# An antibody interface with a UPF0147 family protein

The starting design was an antibody Fv set against a UPF0147 family protein from Methanobrevibacter sp. All structures and effects described here were computed, not measured.

Target: MSSQIDEVCEILDYIADNNTVPRNIREAAGDSSNLLKDEEQDQSIKISTVLGKLDEISNDPNIPVHARTLIWEVLSKLESI

Starting design: VH: QVQLQQSDAELVKPGASVKISCKASGYTFTSNFMHWVKQKPEQGLEWIGYIDLEDGDTKYNEKFKGKATLTADKSSSTAYMQLNSLTSEDSAVYFCKMLTEEYWGQGTTLTVSS VL: DIVMTQSQKFMSTSLGNRVSVTCKASQNIMLVLAWFQQKPGQSPKTLIYSASYRFSGVPDRFTGSGSGTDFTLTINNVQSEDLAEYFCQQLYSTSLTFGGGTKLEIK

The two are predicted to dock like this:
């Protein structure tokens, strides 16, 4: 598991536990982190799935600006893998 | 555009209670949190607590437990803060705030006068 | 609670100058910090979110920088309308906390 995946999961776990972020966005972040940690699945499939989900929630009209910025950071890190 | 309209200024006696309202418009009320903040000129800004507008769950700054009670009414898109057992230390401007667009209500001035 | 410290309570400057307002968090808050402007008798207005992103309609002479524990709001080419108090706020935890504020005077 790359150090970039560890960094991404740290950010996603923070979002998932932050009650200043709406529930649907917290759930998406948590699910994405759990998927990236799942060693039973192919890494390119996990990353592709997470990229799609996070791109979707980054466009959610209820997303707070601080969460959107963190998700943009995650998307950028994942795309460099 | 989100707008947060708070109730008018209050002048009350020590020992009374007051209920301040914050009506949200131009936004989906139930997908967010309403935060409340106290401001005194000498003490700056203090976070009181929040209410989850979806399910009514609340969290309070320990300093304000027993002082403040947060509620919300989905049908009117209005959040409420009740302040109990008022003293002169409760005289302040009170703001409601949502985090989605970082907007503040206009503030409600509370004056507790003996 | 995460303590937010603004070490300068007052700052004085002249029109056209550059000033920097600092804010220090008691723990790593990543980039999850906002800056507000408050003029006398008004509610706070957001200037910067996520440490460095200007809120809509905020002049580009306002810039934010920093991450982790040390953050700076810089005002370039100070204008008369910048007479205000400036606060930082962390959004990292659900128990929001604010800096004590920095009052900017313009000579």
């Amino acid at each position: 598991m790359s150090s970039q995946i560890d960094e991404v999961c740290e950010i996603l776990d923070y979002i998932a536990d932050n009650n200043t972020v709406p529930r649907n966005i917290r759930e998406a972040a948590g699910d994405s982190s759990n998927l990236l940690k799942d060693e039973e699945q192919d890494q390119s499939i996990k990353i592709s799935t997470v990229l799609g989900k996070l791109d979707e929630i980054s466009n959610d009209p209820n997303i707070p600006v601080h969460a959107r910025t963190l998700i943009w950071e995650v998307l950028s890190k994942l795309e460099s893998i | 555009q989100v707008q947060l309209q708070q109730s008018d200024a209050e002048l009350v006696k020590p020992g009374a209670s007051v209920k301040i309202s914050c009506k949200a418009s131009g936004y989906t009320f139930t997908s967010n949190f309403m935060h409340w903040v106290k401001q005194k000129p000498e003490q700056g800004l203090e976070w009181i607590g929040y209410i989850d507008l979806e399910d009514g769950d609340t969290k309070y700054n320990e300093k304000f437990k027993g002082k403040a009670t947060l509620t919300a009414d989905k049908s009117s898109s209005t959040a409420y803060m009740q302040l109990n057992s008022l003293t002169s230390e409760d005289s302040a401007v009170y703001f409601c705030k949502m985090l989605t667009e970082e907007y503040w209500g206009q503030g409600t001035t509370l004056t507790v006068s003996s | 609670d995460i303590v937010m410290t603004q070490s300068q309570k007052f700052m004085s400057t002249s029109l056209g100058n550059r000033v920097s307002v600092t804010c220090k968090a008691s723990q790593n808050i990543m980039l999850v910090l906002a800056w507000f402007q408050q003029k006398p008798g008004q509610s706070p207005k957001t200037l910067i979110y996520s440490a460095s992103y200007r809120f809509s309609g905020v002049p580009d002479r306002f810039t934010g920088s920093g991450s982790g524990t040390d953050f700076t709001l810089t005002i370039n080419n100070v204008q008369s309308e910048d007479l205000a108090e400036y606060f930082c706020q962390q959004l990292y935890s659900t128990s929001l906390t604010f800096g004590g504020g920095t009052k900017l005077e313009i000579k």

Residues marked HC or LC belong to the antibody's heavy or light chain, numbered sequentially along each; unmarked residues are the target's.

The LC lay across a helical face formed by Tyr14, Val65, His66, Thr69, Leu70 and Trp72. The HC met the neighbouring loops at Asn19, Val21 and Asn62, while HC Asp52, Glu54 and Asp55 formed salt bridges with Arg23.

## Around His66 and the target's loops

The first mutant had alanine in place of LC Val32, which rested against His66. This was predicted to be very harmful, and the complex could not be placed reliably. Alanine probably left too little side chain to support the contact.

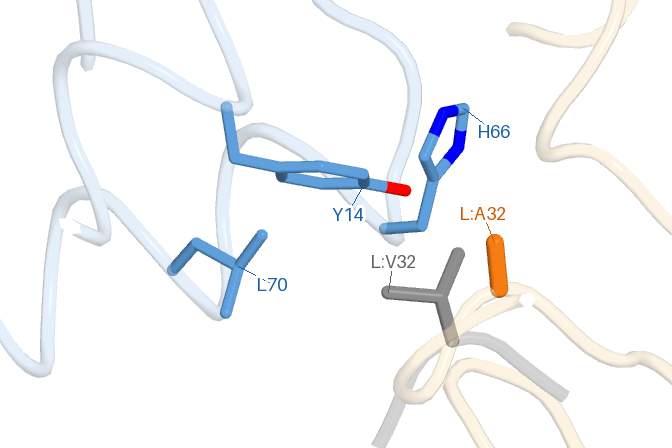
Alanine in place of LC Val32 near Tyr14, His66 and Leu70, with the old side chain gray, the new one orange and target residues blue. Only one of the repeated predictions is pictured each time, with dashes for its possible hydrogen bonds; a bond that most other predictions lack is treated as absent in the text.

Next came asparagine in place of HC Phe33, aspartate in place of HC Leu99, leucine in place of HC Thr100 and lysine in place of LC Leu31. The old residues had met, respectively, Asn19 and Val21; Thr20 and Pro64, faintly; Asn62; and Thr69 and Leu70. The set was predicted to be severely harmful. No dependable arrangement emerged, perhaps because three hydrophobic side chains became polar at once.

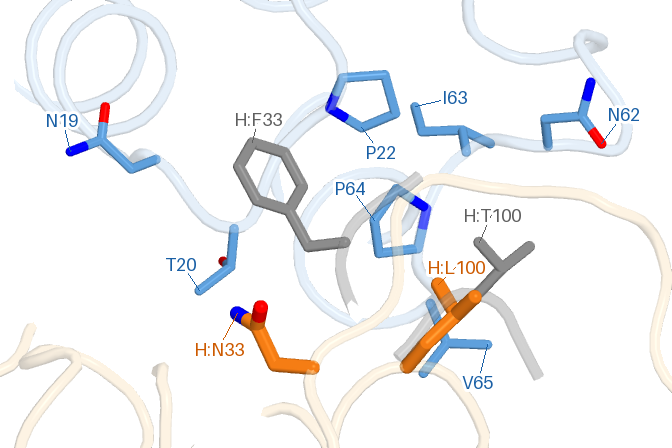
Leucine at HC 100 and asparagine at HC 33, near Asn19, Thr20, Asn62 and Pro64.

Leucine in place of LC Val32 enlarged the side chain beside His66. The prediction was that this was harmful, with the docking left uncertain. The extra bulk may not have fitted these surroundings.

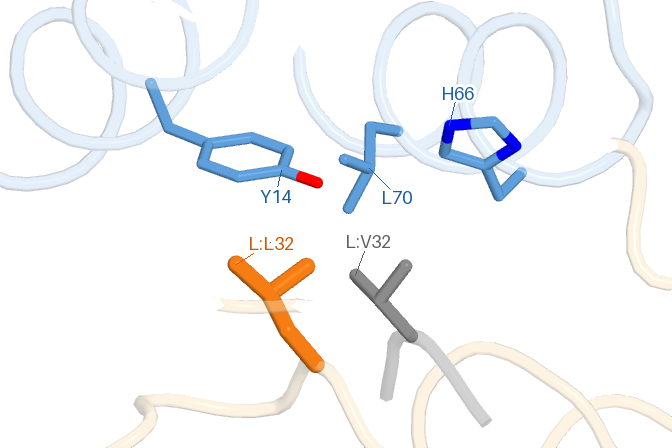
Leucine at LC 32, with Tyr14, His66 and Leu70.

Another mutant combined histidine in place of HC Tyr27, phenylalanine in place of HC Leu99, threonine in place of LC Tyr53 and phenylalanine in place of LC Tyr92. HC Tyr27 had hydrogen-bonded to Asn62, HC Leu99 had grazed Thr20 and Pro64, LC Tyr53 had covered Thr69 and Trp72, and LC Tyr92 had lain against Tyr14 with a backbone hydrogen bond. Together they were predicted to be very harmful. Without a trustworthy structure, no single edit could be blamed.

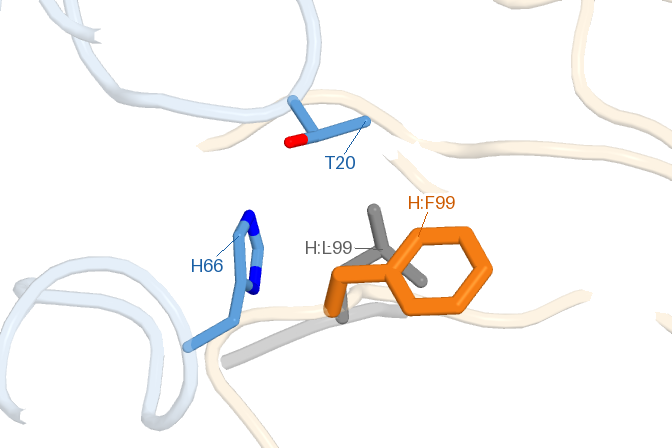
Phenylalanine at HC 99, with Thr20 and His66.

Serine in place of HC Tyr50, which brushed Asn19, came with glutamate in place of HC Asp55, a partner of Arg23. Methionine also went in place of both HC Thr100, beside Asn62, and LC Tyr92, beside Tyr14. This mutant was predicted to be harmful. HC Glu55 touched Arg23 without a salt bridge, HC Met100 only skimmed Pro64, and LC Met92 lacked the hydrogen bond to Tyr14. These losses apparently outweighed new contacts with Arg26 and Asn18.

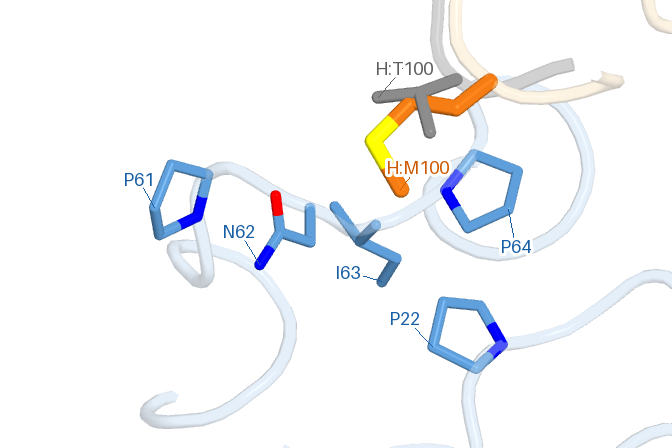
Methionine at HC 100, near Asn62, Ile63 and Pro64.

Aspartate in place of HC Thr100, at Asn62, was then paired with leucine in place of LC Val32, at His66. The pair was predicted to be strongly harmful. Its position on the target was unresolved, so contacts offered no explanation.

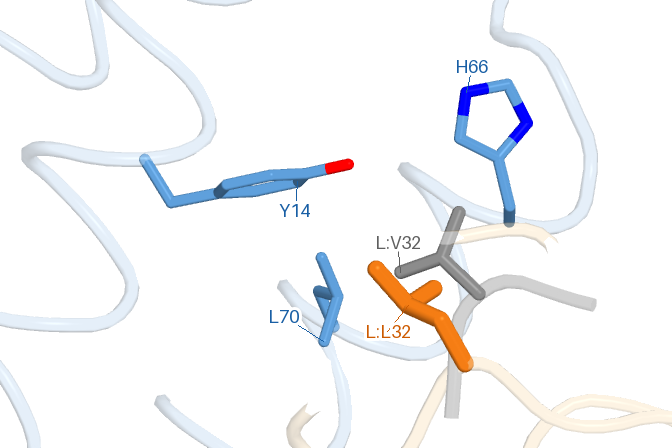
Leucine at LC 32 in the paired mutant, with Tyr14, His66 and Leu70.

The same two edits were joined by histidine in place of HC Leu99, which grazed Thr20 and Pro64, and serine in place of LC Leu91, which pressed against His66. This combination was predicted to be very helpful, and all four edits entered the running best.

The antibody shifted. HC Asp100 lay against Pro64 and Val65 and hydrogen-bonded to His66 and to the backbone of Val65 and His66. HC His99 met Thr20, LC Leu32 reached Tyr14 and Leu70, and LC Met30 gained Glu10 and Ile11, while the HC Asp55 salt bridge and HC Ser31 contact with Asn62 disappeared. Backbone amides at the start of a helix are good partners for a carboxylate. The small LC Ser91 may have made room for this arrangement, though its role was not separated from that of HC His99.

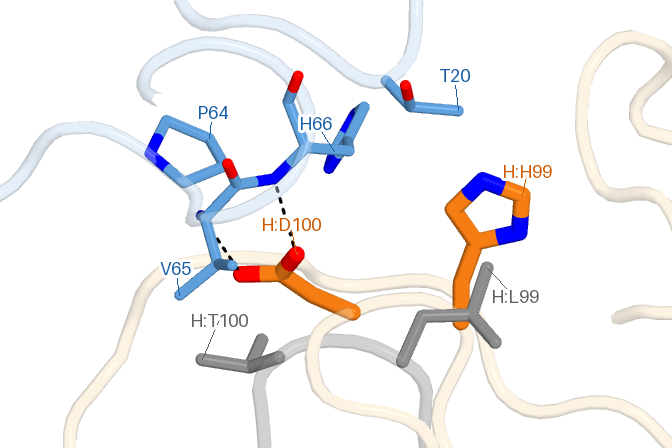
Aspartate at HC 100 and histidine at HC 99, with Thr20, Pro64, Val65 and His66, the old binder laid onto the new pose.

## The helical face and the HC loop beside it

On this running best, the LC received isoleucine in place of Met30, aspartate in place of Ser50, histidine in place of Tyr53 and valine in place of Tyr92. LC Met30 had spanned Glu10, Ile11, Tyr14 and Leu70, and LC Ser50 had hydrogen-bonded to Thr69; the two tyrosines had covered Thr69, Trp72 and Tyr14. The edits were predicted to be highly harmful, yielding no credible complex. They plausibly disturbed too much of the face at once.

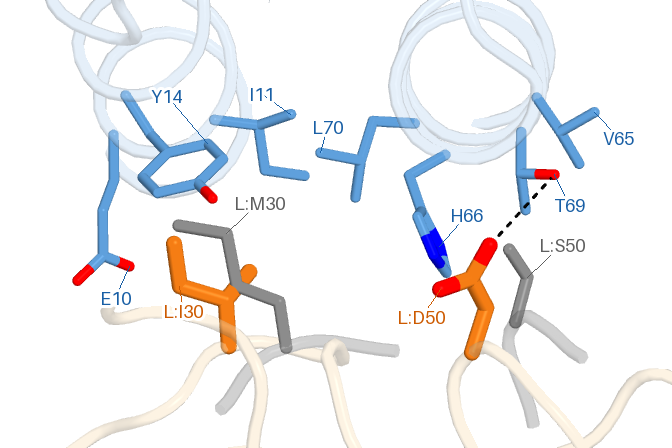
Isoleucine at LC 30 and aspartate at LC 50, near Glu10, Ile11, Tyr14, Thr69 and Leu70.

Leucine in place of HC Phe29, which had no lasting target contact, accompanied isoleucine in place of LC Leu31, which touched Leu70. Predicted to be helpful, both were carried forward. LC Ile31 reached Thr69 as well as Leu70, while HC Leu29 stayed off the target. The branched isoleucine may have fitted the helix better, but it was not tested alone.

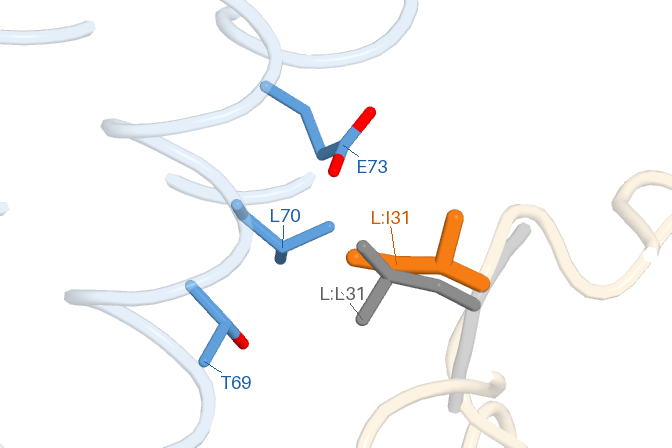
Isoleucine at LC 31, with Thr69, Leu70 and Glu73.

The next mutant had methionine in place of the non-contacting HC Leu53, leucine in place of HC His99, asparagine in place of HC Asp100 and valine in place of LC Leu32. HC His99 had lightly touched Thr20 and His66, HC Asp100 had bonded to Val65 and His66, and LC Leu32 had met Tyr14 and Leu70. The result was predicted to be very harmful. HC Asn100 kept only Pro64, LC Val32 kept only Tyr14, HC Leu99 disengaged and LC Ile31 lost Thr69. Losing the hydrogen bonds probably contributed.

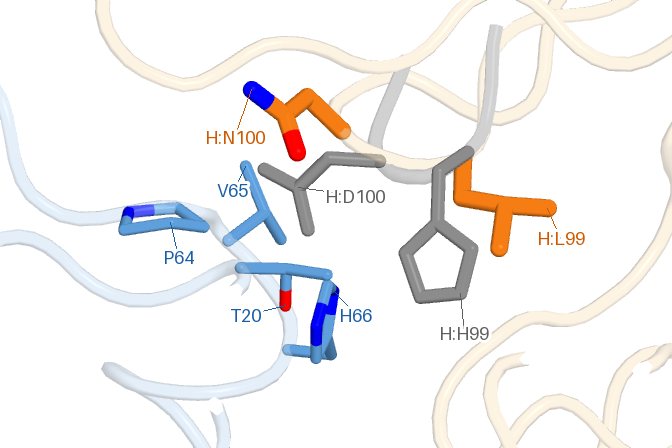
Asparagine at HC 100 and leucine at HC 99, with Thr20, Pro64, Val65 and His66.

Threonine in place of LC Ser50, bonded to Thr69, came with leucine in place of LC Tyr92, bonded to Tyr14. These too were predicted to be strongly harmful. Both positions kept their contacts, LC Ser91 gained a backbone bond to Tyr14, and LC Ile31 lost Thr69. The contacts did not account for so large an effect.

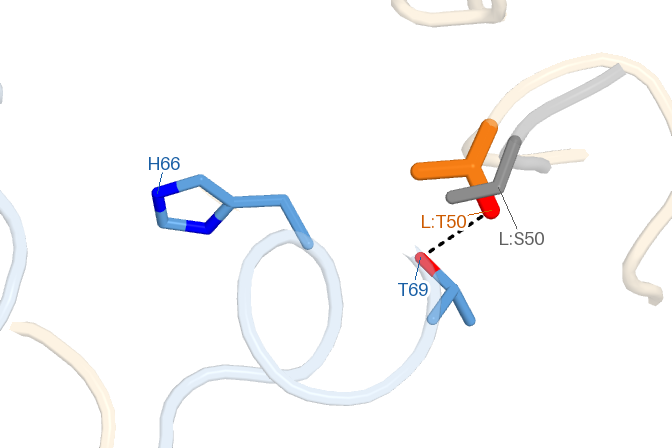
Threonine at LC 50, with His66 and Thr69.

Glutamate in place of LC Tyr92 changed only that neighbour of Tyr14. It was predicted to be harmful. The contact and backbone hydrogen bond survived, but LC Met30 lost Glu10. An aromatic ring likely suited Tyr14 better than a charged group did.

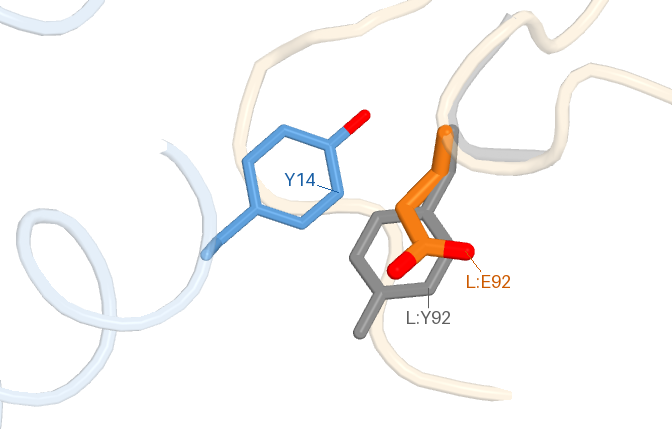
Glutamate at LC 92, beside Tyr14.

Valine in place of LC Leu32 restored the starting residue where leucine had bridged Tyr14 and Leu70. In this setting valine was predicted to be very harmful. It touched Tyr14 and His66 but missed Leu70, and HC Asp100 lost Pro64 and Val65, including the Val65 backbone bond. Leucine's reach seemed to support the shifted arrangement, although the same residue had been unfavorable in the starting design.

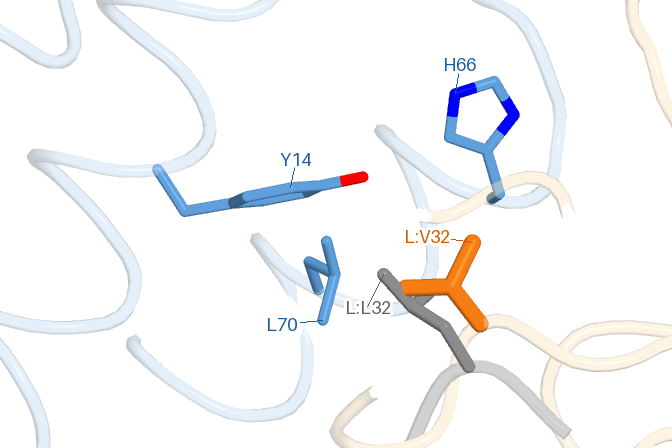
Valine at LC 32, with Tyr14, His66 and Leu70.

A further LC mutant carried lysine in place of Asn28, asparagine in place of Ile31, arginine in place of Ser50 and isoleucine in place of Thr94. LC Asn28 had skimmed Glu10, LC Ile31 had met Thr69 and Leu70, LC Ser50 had bonded to Thr69, and LC Thr94 had brushed Asn19 and Thr20. The set was predicted to be severely harmful, and no reliable docking remained. Crowding at Thr69 and lost hydrophobic cover on Leu70 were possible causes.

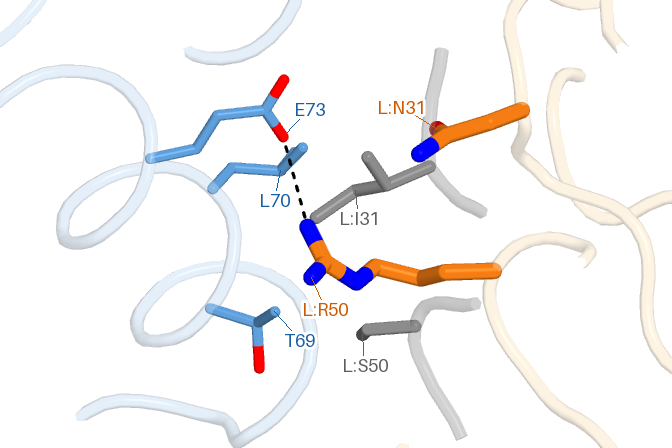
Arginine at LC 50 and asparagine at LC 31, with Thr69, Leu70 and Glu73.

## HC loop 100–101 and the Trp72 edge

Proline in place of HC Glu101 altered a residue with no persistent target contact. The edit was predicted to be helpful and joined the running best. Proline made no such contact either; it may have stiffened the loop that presents HC Asp100.

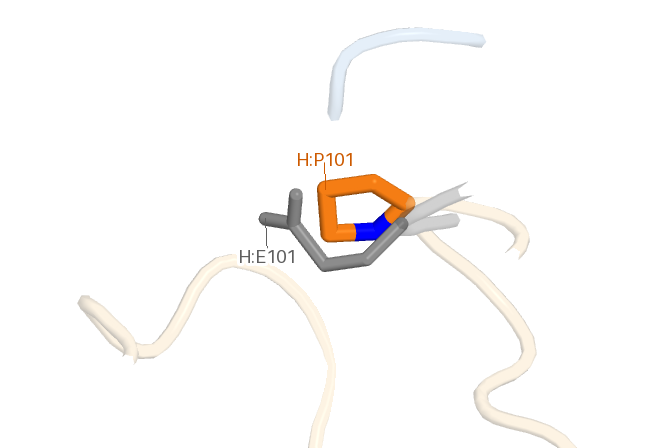
Proline at HC 101, with no target residue close enough to be drawn.

Serine in place of LC Tyr53, which covered Thr69 and Trp72, was combined with asparagine in place of LC Ser91, which grazed Tyr14 and His66. The prediction marked them as harmful. LC Ser53 lost Trp72 and scarcely reached Thr69, LC Asn91 only grazed Tyr14, and LC Ser50 lost its hydrogen bond. The missing ring was a likely cause, though not an isolated one.

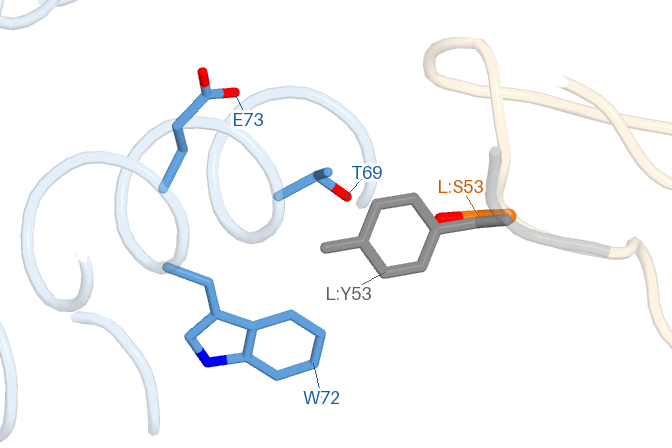
Serine at LC 53, with Thr69, Trp72 and Glu73.

Isoleucine in place of HC Asp100 changed the residue that lay against Pro64 and Val65 and bonded to the backbone of Val65 and His66. This was predicted to be very harmful. Isoleucine touched all three residues but formed no hydrogen bonds, suggesting that nonpolar contact could not replace them.

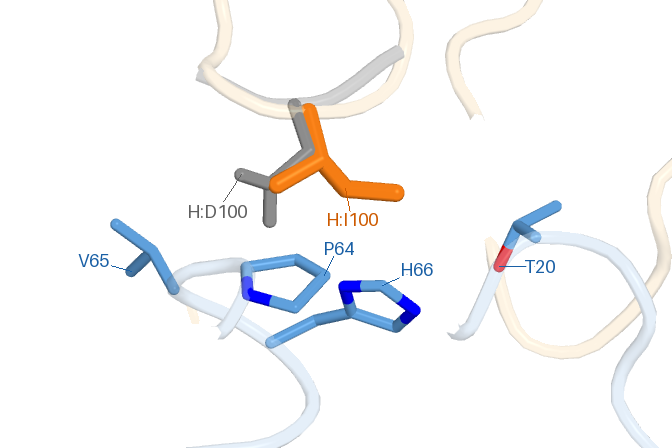
Isoleucine at HC 100, with Thr20, Pro64, Val65 and His66.

## What the target wants

The overall best was the mutant that added HC Pro101. It also carried HC Leu29, His99 and Asp100 and LC Ile31, Leu32 and Ser91, and was predicted to be a large improvement on the start, with a confidently modelled interface.

Final design: VH: QVQLQQSDAELVKPGASVKISCKASGYTLTSNFMHWVKQKPEQGLEWIGYIDLEDGDTKYNEKFKGKATLTADKSSSTAYMQLNSLTSEDSAVYFCKMHDPEYWGQGTTLTVSS VL: DIVMTQSQKFMSTSLGNRVSVTCKASQNIMILLAWFQQKPGQSPKTLIYSASYRFSGVPDRFTGSGSGTDFTLTINNVQSEDLAEYFCQQSYSTSLTFGGGTKLEIK

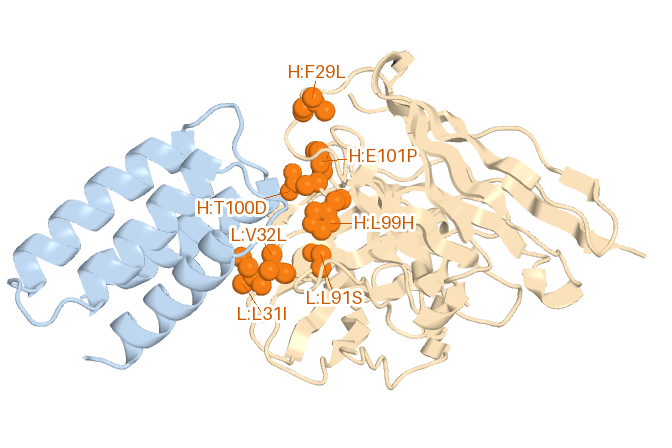
The whole final complex, target pale blue and binder pale orange, with side chains that differ from the start as orange spheres.

The predictions favored aspartate at HC 100, accepting hydrogen bonds from the backbone of Val65 and His66, followed by proline. Beside it they favored hydrophobic cover for Tyr14, Thr69 and Leu70 from LC Met30, Ile31 and Leu32. The aspartate and leucine paid off only once HC His99 and LC Ser91 accompanied them. The best designs also kept a small hydroxyl side chain at LC 50 for Thr69, and tyrosines at LC 53 and LC 92 against Trp72 and Tyr14. The starting salt bridges to Arg23 were absent from the final interface.

In this arrangement, the predictions argued against a nonpolar residue at HC 100, a shorter one at LC 32 and an acidic one at LC 92. Less certainly, since those edits came in groups, they disfavored polar residues at LC 31, larger ones at LC 50 and loss of the ring at LC 53.